A phenylalanine on a helix, with a lysine beside it and a glycine-rich stretch of strand and loop nearby, marks the binding site on this DUF779 domain-containing protein from Bacillota.

Target: MNNVVNFKMILEINQLLKQNNIEYSIHGVGGCTCCGLELRQEGKSYPTDKILEVINGYLKNHWIYVQENKYQPGFLTIHSKFDKNP

Starting 93-residue minibinder: GPTVNDDGILEIPVTDKDVSRYLVTMTEGKKVVNVNVTVRKLILKDGSTAYEAVAEIKDGNSMRERVDGDGIFRLPMADPEDDPDIAITVRAV

The predicted pose of the binder on its target:
Amino acid sequence: MNNVVNFKMILEINQLLKQNNIEYSIHGVGGCTCCGLELRQEGKSYPTDKILEVINGYLKNHWIYVQENKYQPGFLTIHSKFDKNP
Amino acid sequence: GPTVNDDGILEIPVTDKDVSRYLVTMTEGKKVVNVNVTVRKLILKDGSTAYEAVAEIKDGNSMRERVDGDGIFRLPMADPEDDPDIAITVRAV
């Protein structure tokens, strides 16, 4: 449940990207535990930081956020804003 | 067989079939989304077996999981706590 981007969220985020004229889409990777998201370019290039602002604006309501993996461009890792590191 | 639990997670036990197909319907009020779920048996380069579930709609929205050996795929479709009017069903096709 925590750190999960479910299929419905993927649909809604992709609709939001389209509404913002951002020709990218996200896709879930890792199944039910959802290890991350693939950020796929579908058309013209757009700054990644601006794409992430749109995605994270949506995810704020779910208390999670995504970051680009520094070792795998186009792969987004999912993090909880409520995750309290012991 | 395939089920959707109370947390909105699709659970698919792996079988020994090469390909299994399911139709998942998510209904929220008047909105209906049909998701095609395909489970495929993969033979890896080292000769071992893996299984991959792909949930997708015609427009290319997708989610995938790979499970090695015998297990249960758990694909989170929706969260009823976020969307209390959502209904999710699954059937083999």
């Amino acid at each position: 449940m925590n750190n999960v981007v479910n299929f419905k969220m993927i649909l809604e985020i992709n609709q939001l990207l389209k509404q913002n004229n951002i020709e990218y889409s996200i896709h879930g990777v890792g199944g039910c535990t959802c290890c991350g998201l693939e950020l796929r370019q579908e058309g013209k290039s757009y700054p990644t930081d601006k794409i992430l602002e749109v995605i994270n604006g949506y995810l704020k309501n779910h208390w999670i956020y995504v970051q680009e993996n520094k070792y795998q461009p186009g792969f987004l890792t999912i993090h909880s804003k409520f995750d309290k590191n012991p | 067989g395939p089920t959707v639990n109370d947390d909105g997670i699709l659970e698919i036990p792996v079988t020994d079939k090469d390909v299994s197909r399911y139709l998942v319907t998510m209904t929220e009020g008047k909105k209906v989304v049909n998701v095609n779920v395909t489970v495929r048996k993969l033979i890896l380069k080292d000769g071992s077996t893996a299984y991959e579930a792909v949930a997708e709609i015609k427009d290319g929205n997708s989610m995938r999981e790979r499970v090695d050996g015998d297990g249960i795929f758990r694909l989170p479709m929706a969260d009823p706590e976020d969307d209390p009017d959502i209904a999710i069903t699954v059937r083999a096709v």

Every structure and change in binding here is computed, and none has been checked by measurement.

That phenylalanine is target F7, surrounded at the start by binder V35, A55, I57, M63 and M77. Binder E28 and D83 form salt bridges with target K8, while the binder's sixth strand pairs with the backbone of target G28 and G30. Each mutant is compared with the parent, meaning the best design so far.

Does S62N+M77S improve affinity for the target?

Prediction: No, affinity drops sharply. In the parent, strand residue S62 hydrogen-bonds to target H27 and G28, and loop residue M77 lies against target F7. The mutant cannot be placed reliably, so its contacts are unknown.

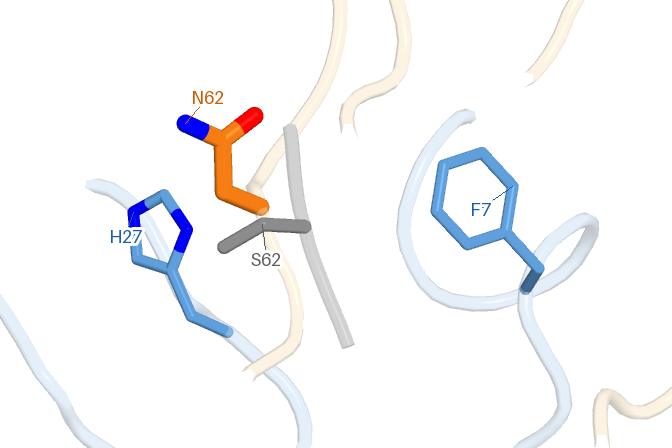
S62N, overlaid on the parent's pose, with the old side chain gray, the new one orange and target F7 and H27 blue. Only one of the repeated predictions is pictured each time, with dashes for its possible hydrogen bonds; only those that persist from model to model count as bonds in the text.

How does M63A+D79L fare against the parent?

Prediction: It fares far worse. From strand 6, M63 reaches target N6, F7, I10 and G28. Alanine keeps only F7 and G28, probably leaving a hollow. Loop position 79 grazes the target either way.

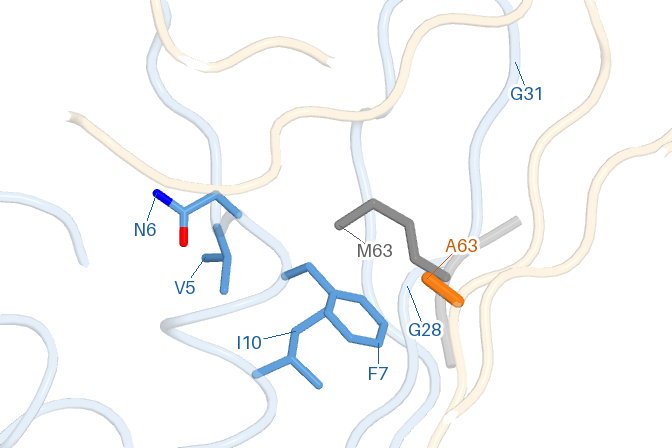
M63A among target N6, F7, I10 and G28.

If we swap in E28D+P76Y, does the binder hold on any differently?

Prediction: Yes, it loses hold. The shorter aspartate on strand 3 gives up the salt bridge to target K8. Tyrosine on strand 7 adds contact with target M1 and C32, but the pair is a net loss.

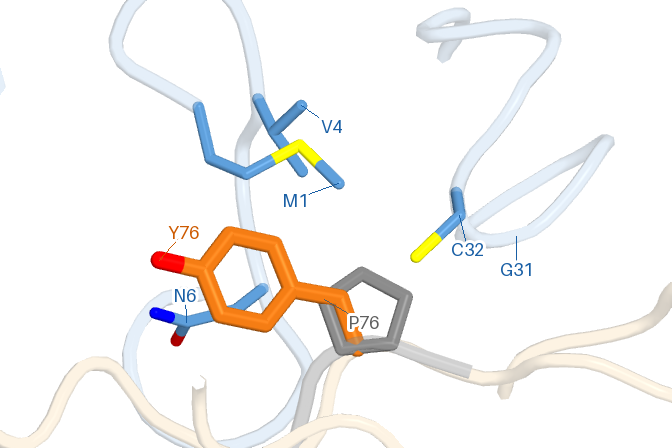
P76Y near target M1, V4, N6 and C32.

Does R74N+M77H raise affinity?

Prediction: No, it falls steeply. R74 on strand 7 has no lasting target contact in the parent, which casts suspicion on the more polar histidine beside target F7. No dependable complex emerges to check this.

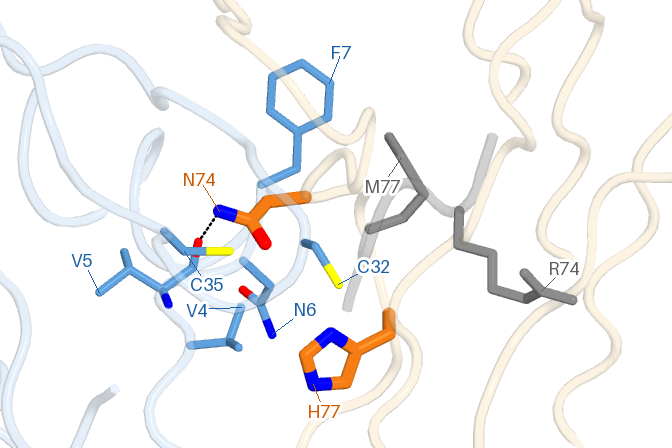
R74N+M77H with target N6, F7 and C32.

How does M26Q+D83P compare with the parent?

Prediction: It does much worse. Proline removes the loop's salt bridge to target K8 and may distort the backbone, since neighboring D82 lets go of target H62. On strand 3, glutamine loses methionine's faint touch on target F7 and L11.

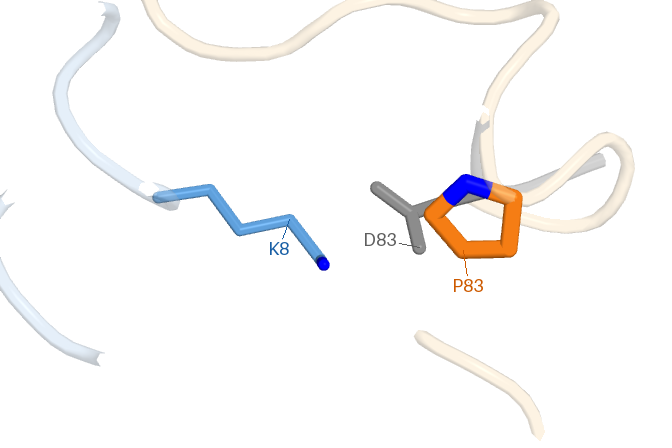
D83P beside target K8.

Does E28L+A55F change the binder's grip?

Prediction: Yes, it weakens greatly. Leucine touches target K8 but cannot pair with its charge. Position 55 on strand 5 still meets target F7, though its new bulk may push strand 6 aside: binder S62 loses its backbone bond to target G28.

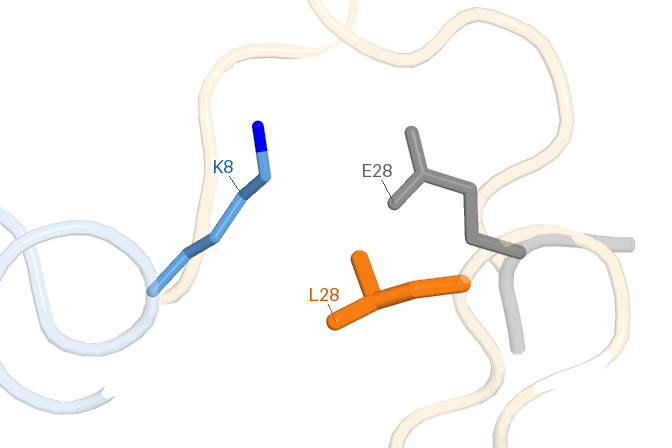
E28L beside target K8.

Is affinity higher with L75K+D82A?

Prediction: No, it is far lower. Alanine erases the loop's hydrogen bond and packing with target H62. Lysine only brushes target G30, and it replaces a strand 7 leucine that has no steady target partner but may support the binder's fold.

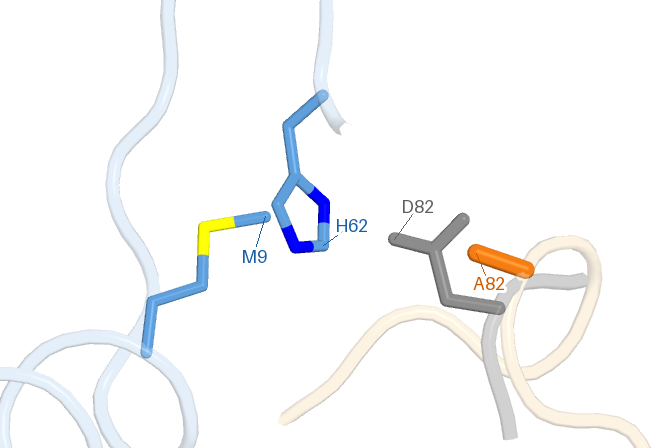
D82A near target M9 and H62.

How does E65A+R74E fare?

Prediction: About as well as the parent, which stays. Position 65 trades target G30 for C34, and E74 gains a backbone hydrogen bond with target C32. These new contacts along the target loop bring no clear benefit.

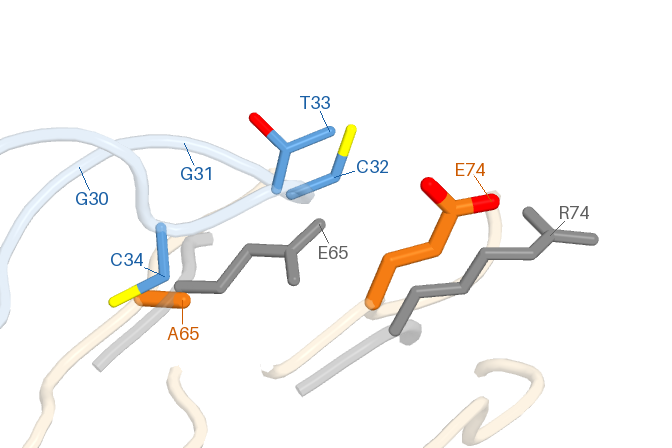
E65A+R74E along target G30 through C34.

With R64Y+P76M, does the binder hold on differently?

Prediction: Yes, its hold weakens. Tyrosine rests on target V29 but loses arginine's backbone bond to target G30, while methionine keeps proline's contacts. Poorer strand pairing or the loss of proline's rigidity could be responsible.

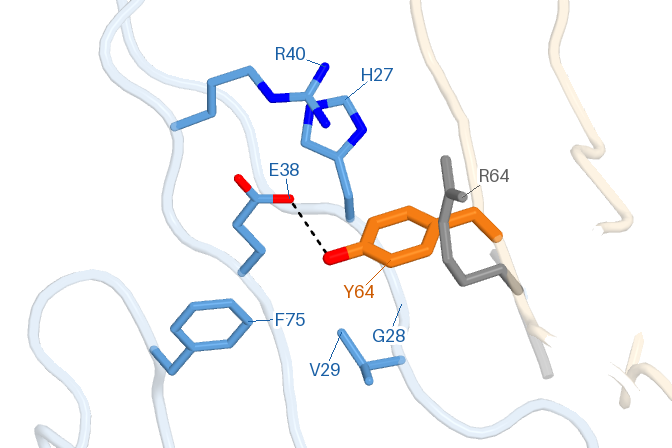
R64Y near target G28, V29, E38 and R40.

Does M63S+M77T improve affinity?

Prediction: No, it plunges. Both methionines against target F7 become small and polar, plausibly stripping the ring of its hydrophobic cover. The modelled complex is too uncertain to show new contacts.

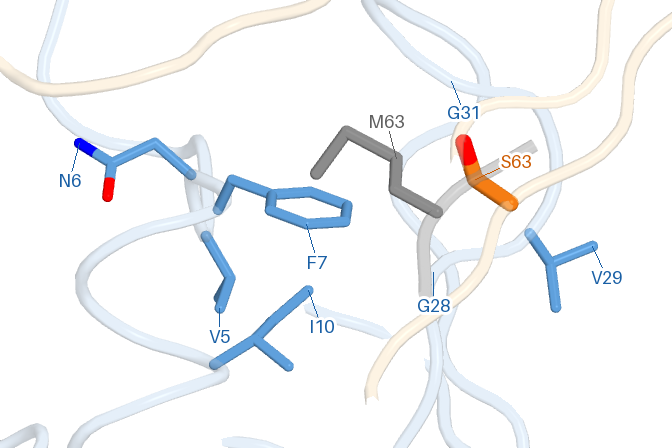
M63S among target N6, F7, I10 and G28.

How does E56Q+P76R stand against the parent?

Prediction: It fares far worse. Arginine keeps proline's contacts and adds a hydrogen bond to the backbone of target C32, and position 56 still skims target F7. Binder G60 loses its bond to target H27, but the contacts hardly explain so large a drop.

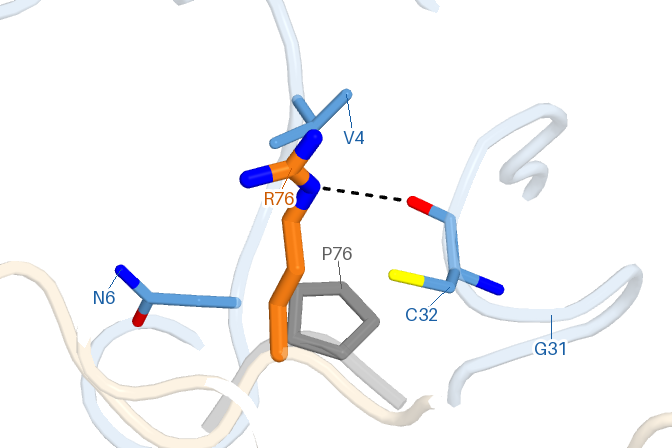
P76R near target V4, N6 and C32.

Does swapping in M63T+D83Y alter the hold?

Prediction: Yes, it loosens. Threonine, like alanine earlier, falls short of target N6 and I10. Tyrosine gains a hydrogen bond to target E12 but forfeits the salt bridge with target K8. Either loss could matter.

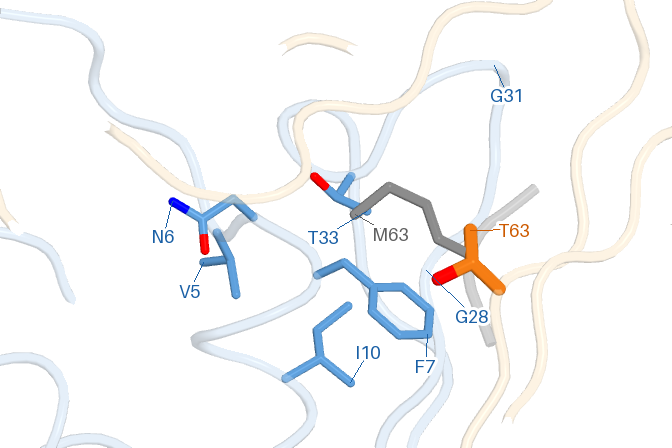
M63T among target N6, F7, I10 and G28.

Does E28R+E65I increase affinity?

Prediction: No, affinity drops. Arginine puts a positive charge next to target K8, probably turning attraction into repulsion. Isoleucine makes only glancing contact with target G30, where glutamate sits snugly.

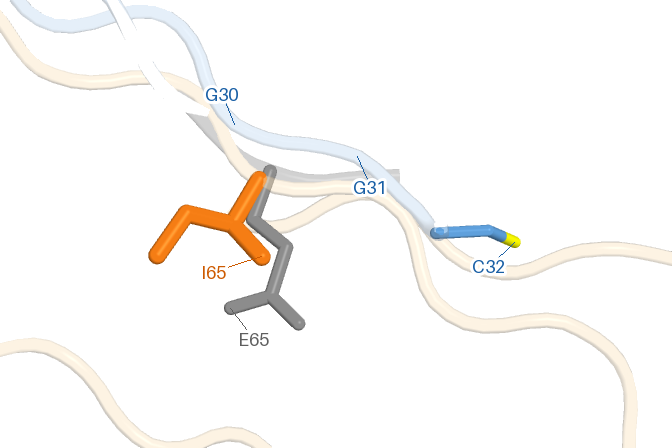
E65I beside target G30, G31 and C32.

How does I57T+A87T compare?

Prediction: It fares better and becomes the parent. On strand 5, T57 keeps target F7 but releases target L11, and binder N61 now leans on F7. Position 87 on strand 8 has no steady target contact before or after. Some hydrogen bonding to target H27 also disappears, so the contacts leave the gain unexplained.

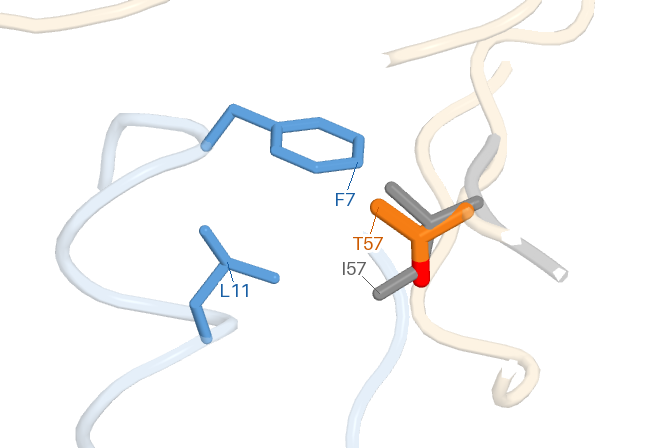
I57T beside target F7 and L11.

If we add A55M+R64Y, does the grip change?

Prediction: Yes, it slackens. In this parent, R64 forms a salt bridge with target E38, despite the like charge of target R40 nearby. Tyrosine keeps the backbone bonds but loses that bridge. Methionine still touches target F7 and may crowd it, as binder N61 loses contact with the ring.

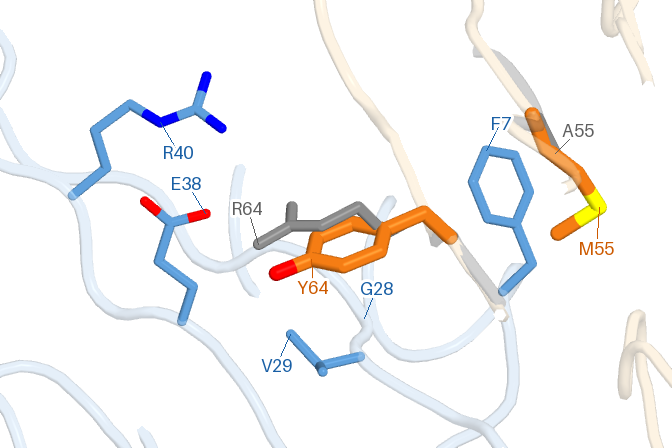
A55M+R64Y with target F7, V29, E38 and R40.

Does E65M+D85N improve affinity?

Prediction: No, affinity is about steady, and the parent stays. Methionine extends the contact at target G30 all the way to C34, while loop position 85 still has no regular partner. Again, more contact with this target loop earns little.

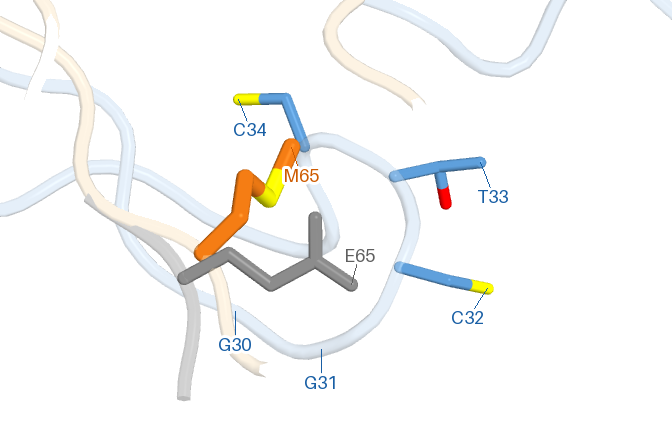
E65M along target G30 through C34.

How does S62H+M77E fare?

Prediction: Far worse, with no trustworthy bound arrangement. Histidine may be too bulky for serine's place beside target H27, and glutamate brings a charge to where methionine covers target F7. Neither can be blamed alone.

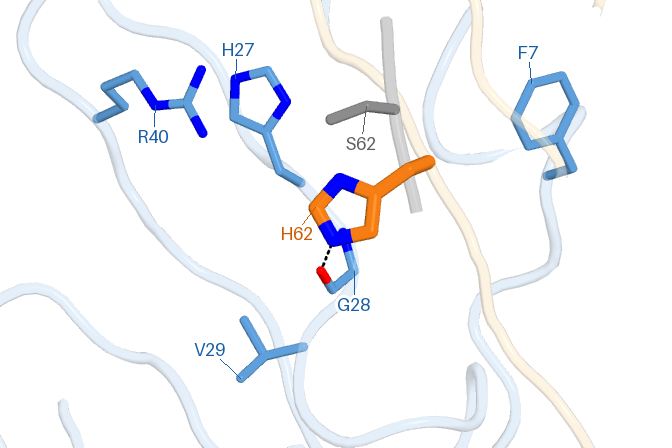
S62H near target H27, G28 and V29.

Does the binder hold on any differently with D68N+M77F?

Prediction: Yes, it holds on better, and both substitutions are kept. F77 preserves the backbone bonds to target F7 and K8 and sets an aromatic ring against F7, while binder I9 picks up target C32. Loop position 68 makes no lasting contact in either form, so ring packing is the likelier cause, though no mutant isolates it.

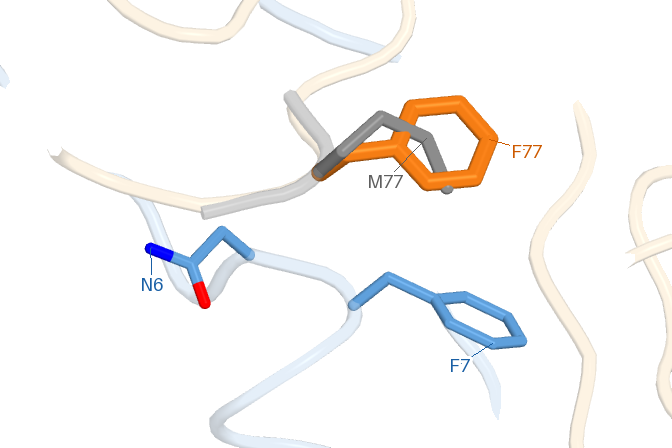
M77F beside target N6 and F7.

The best design overall is I57T+D68N+M77F+A87T, predicted to bind far better than the start, with a confidently modelled interface.

Final sequence: GPTVNDDGILEIPVTDKDVSRYLVTMTEGKKVVNVNVTVRKLILKDGSTAYEAVAETKDGNSMRERVNGDGIFRLPFADPEDDPDITITVRAV

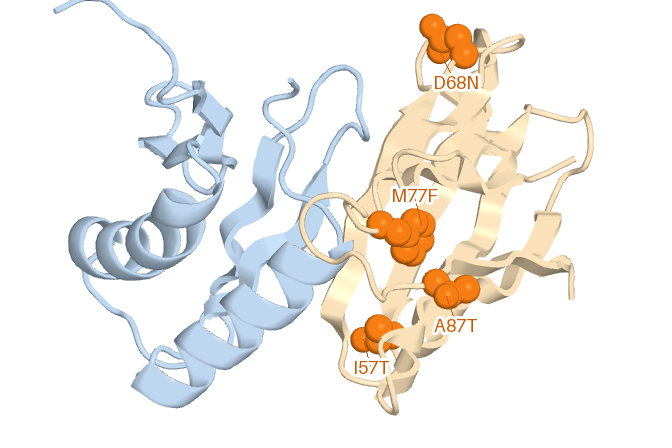
The final complex, with the target pale blue, the binder pale orange and side chains that differ from the start as orange spheres.

So what does this target want? Since substitutions come in pairs, the lessons for single positions are inferences. Around target F7, the predictions favor a fitted hydrophobic pocket: a long methionine at binder position 63, phenylalanine at 77 and a small alanine at 55, with room for threonine at 57. They also favor acidic E28 and D83 flanking target K8, and D82 hydrogen-bonding to target H62. Binder S62 and R64 pair with the target's backbone, the arginine also reaching target E38, and proline remains the preferred residue at binder position 76.

The predictions argue against small or polar side chains at binder positions 63 and 77, extra bulk at 55 or 76, and shortening, removing or reversing the charged side chains around target K8. Extra contact along target G30 through C34 is tolerated from binder positions 65 and 74, but touching more of the target does not by itself improve predicted binding.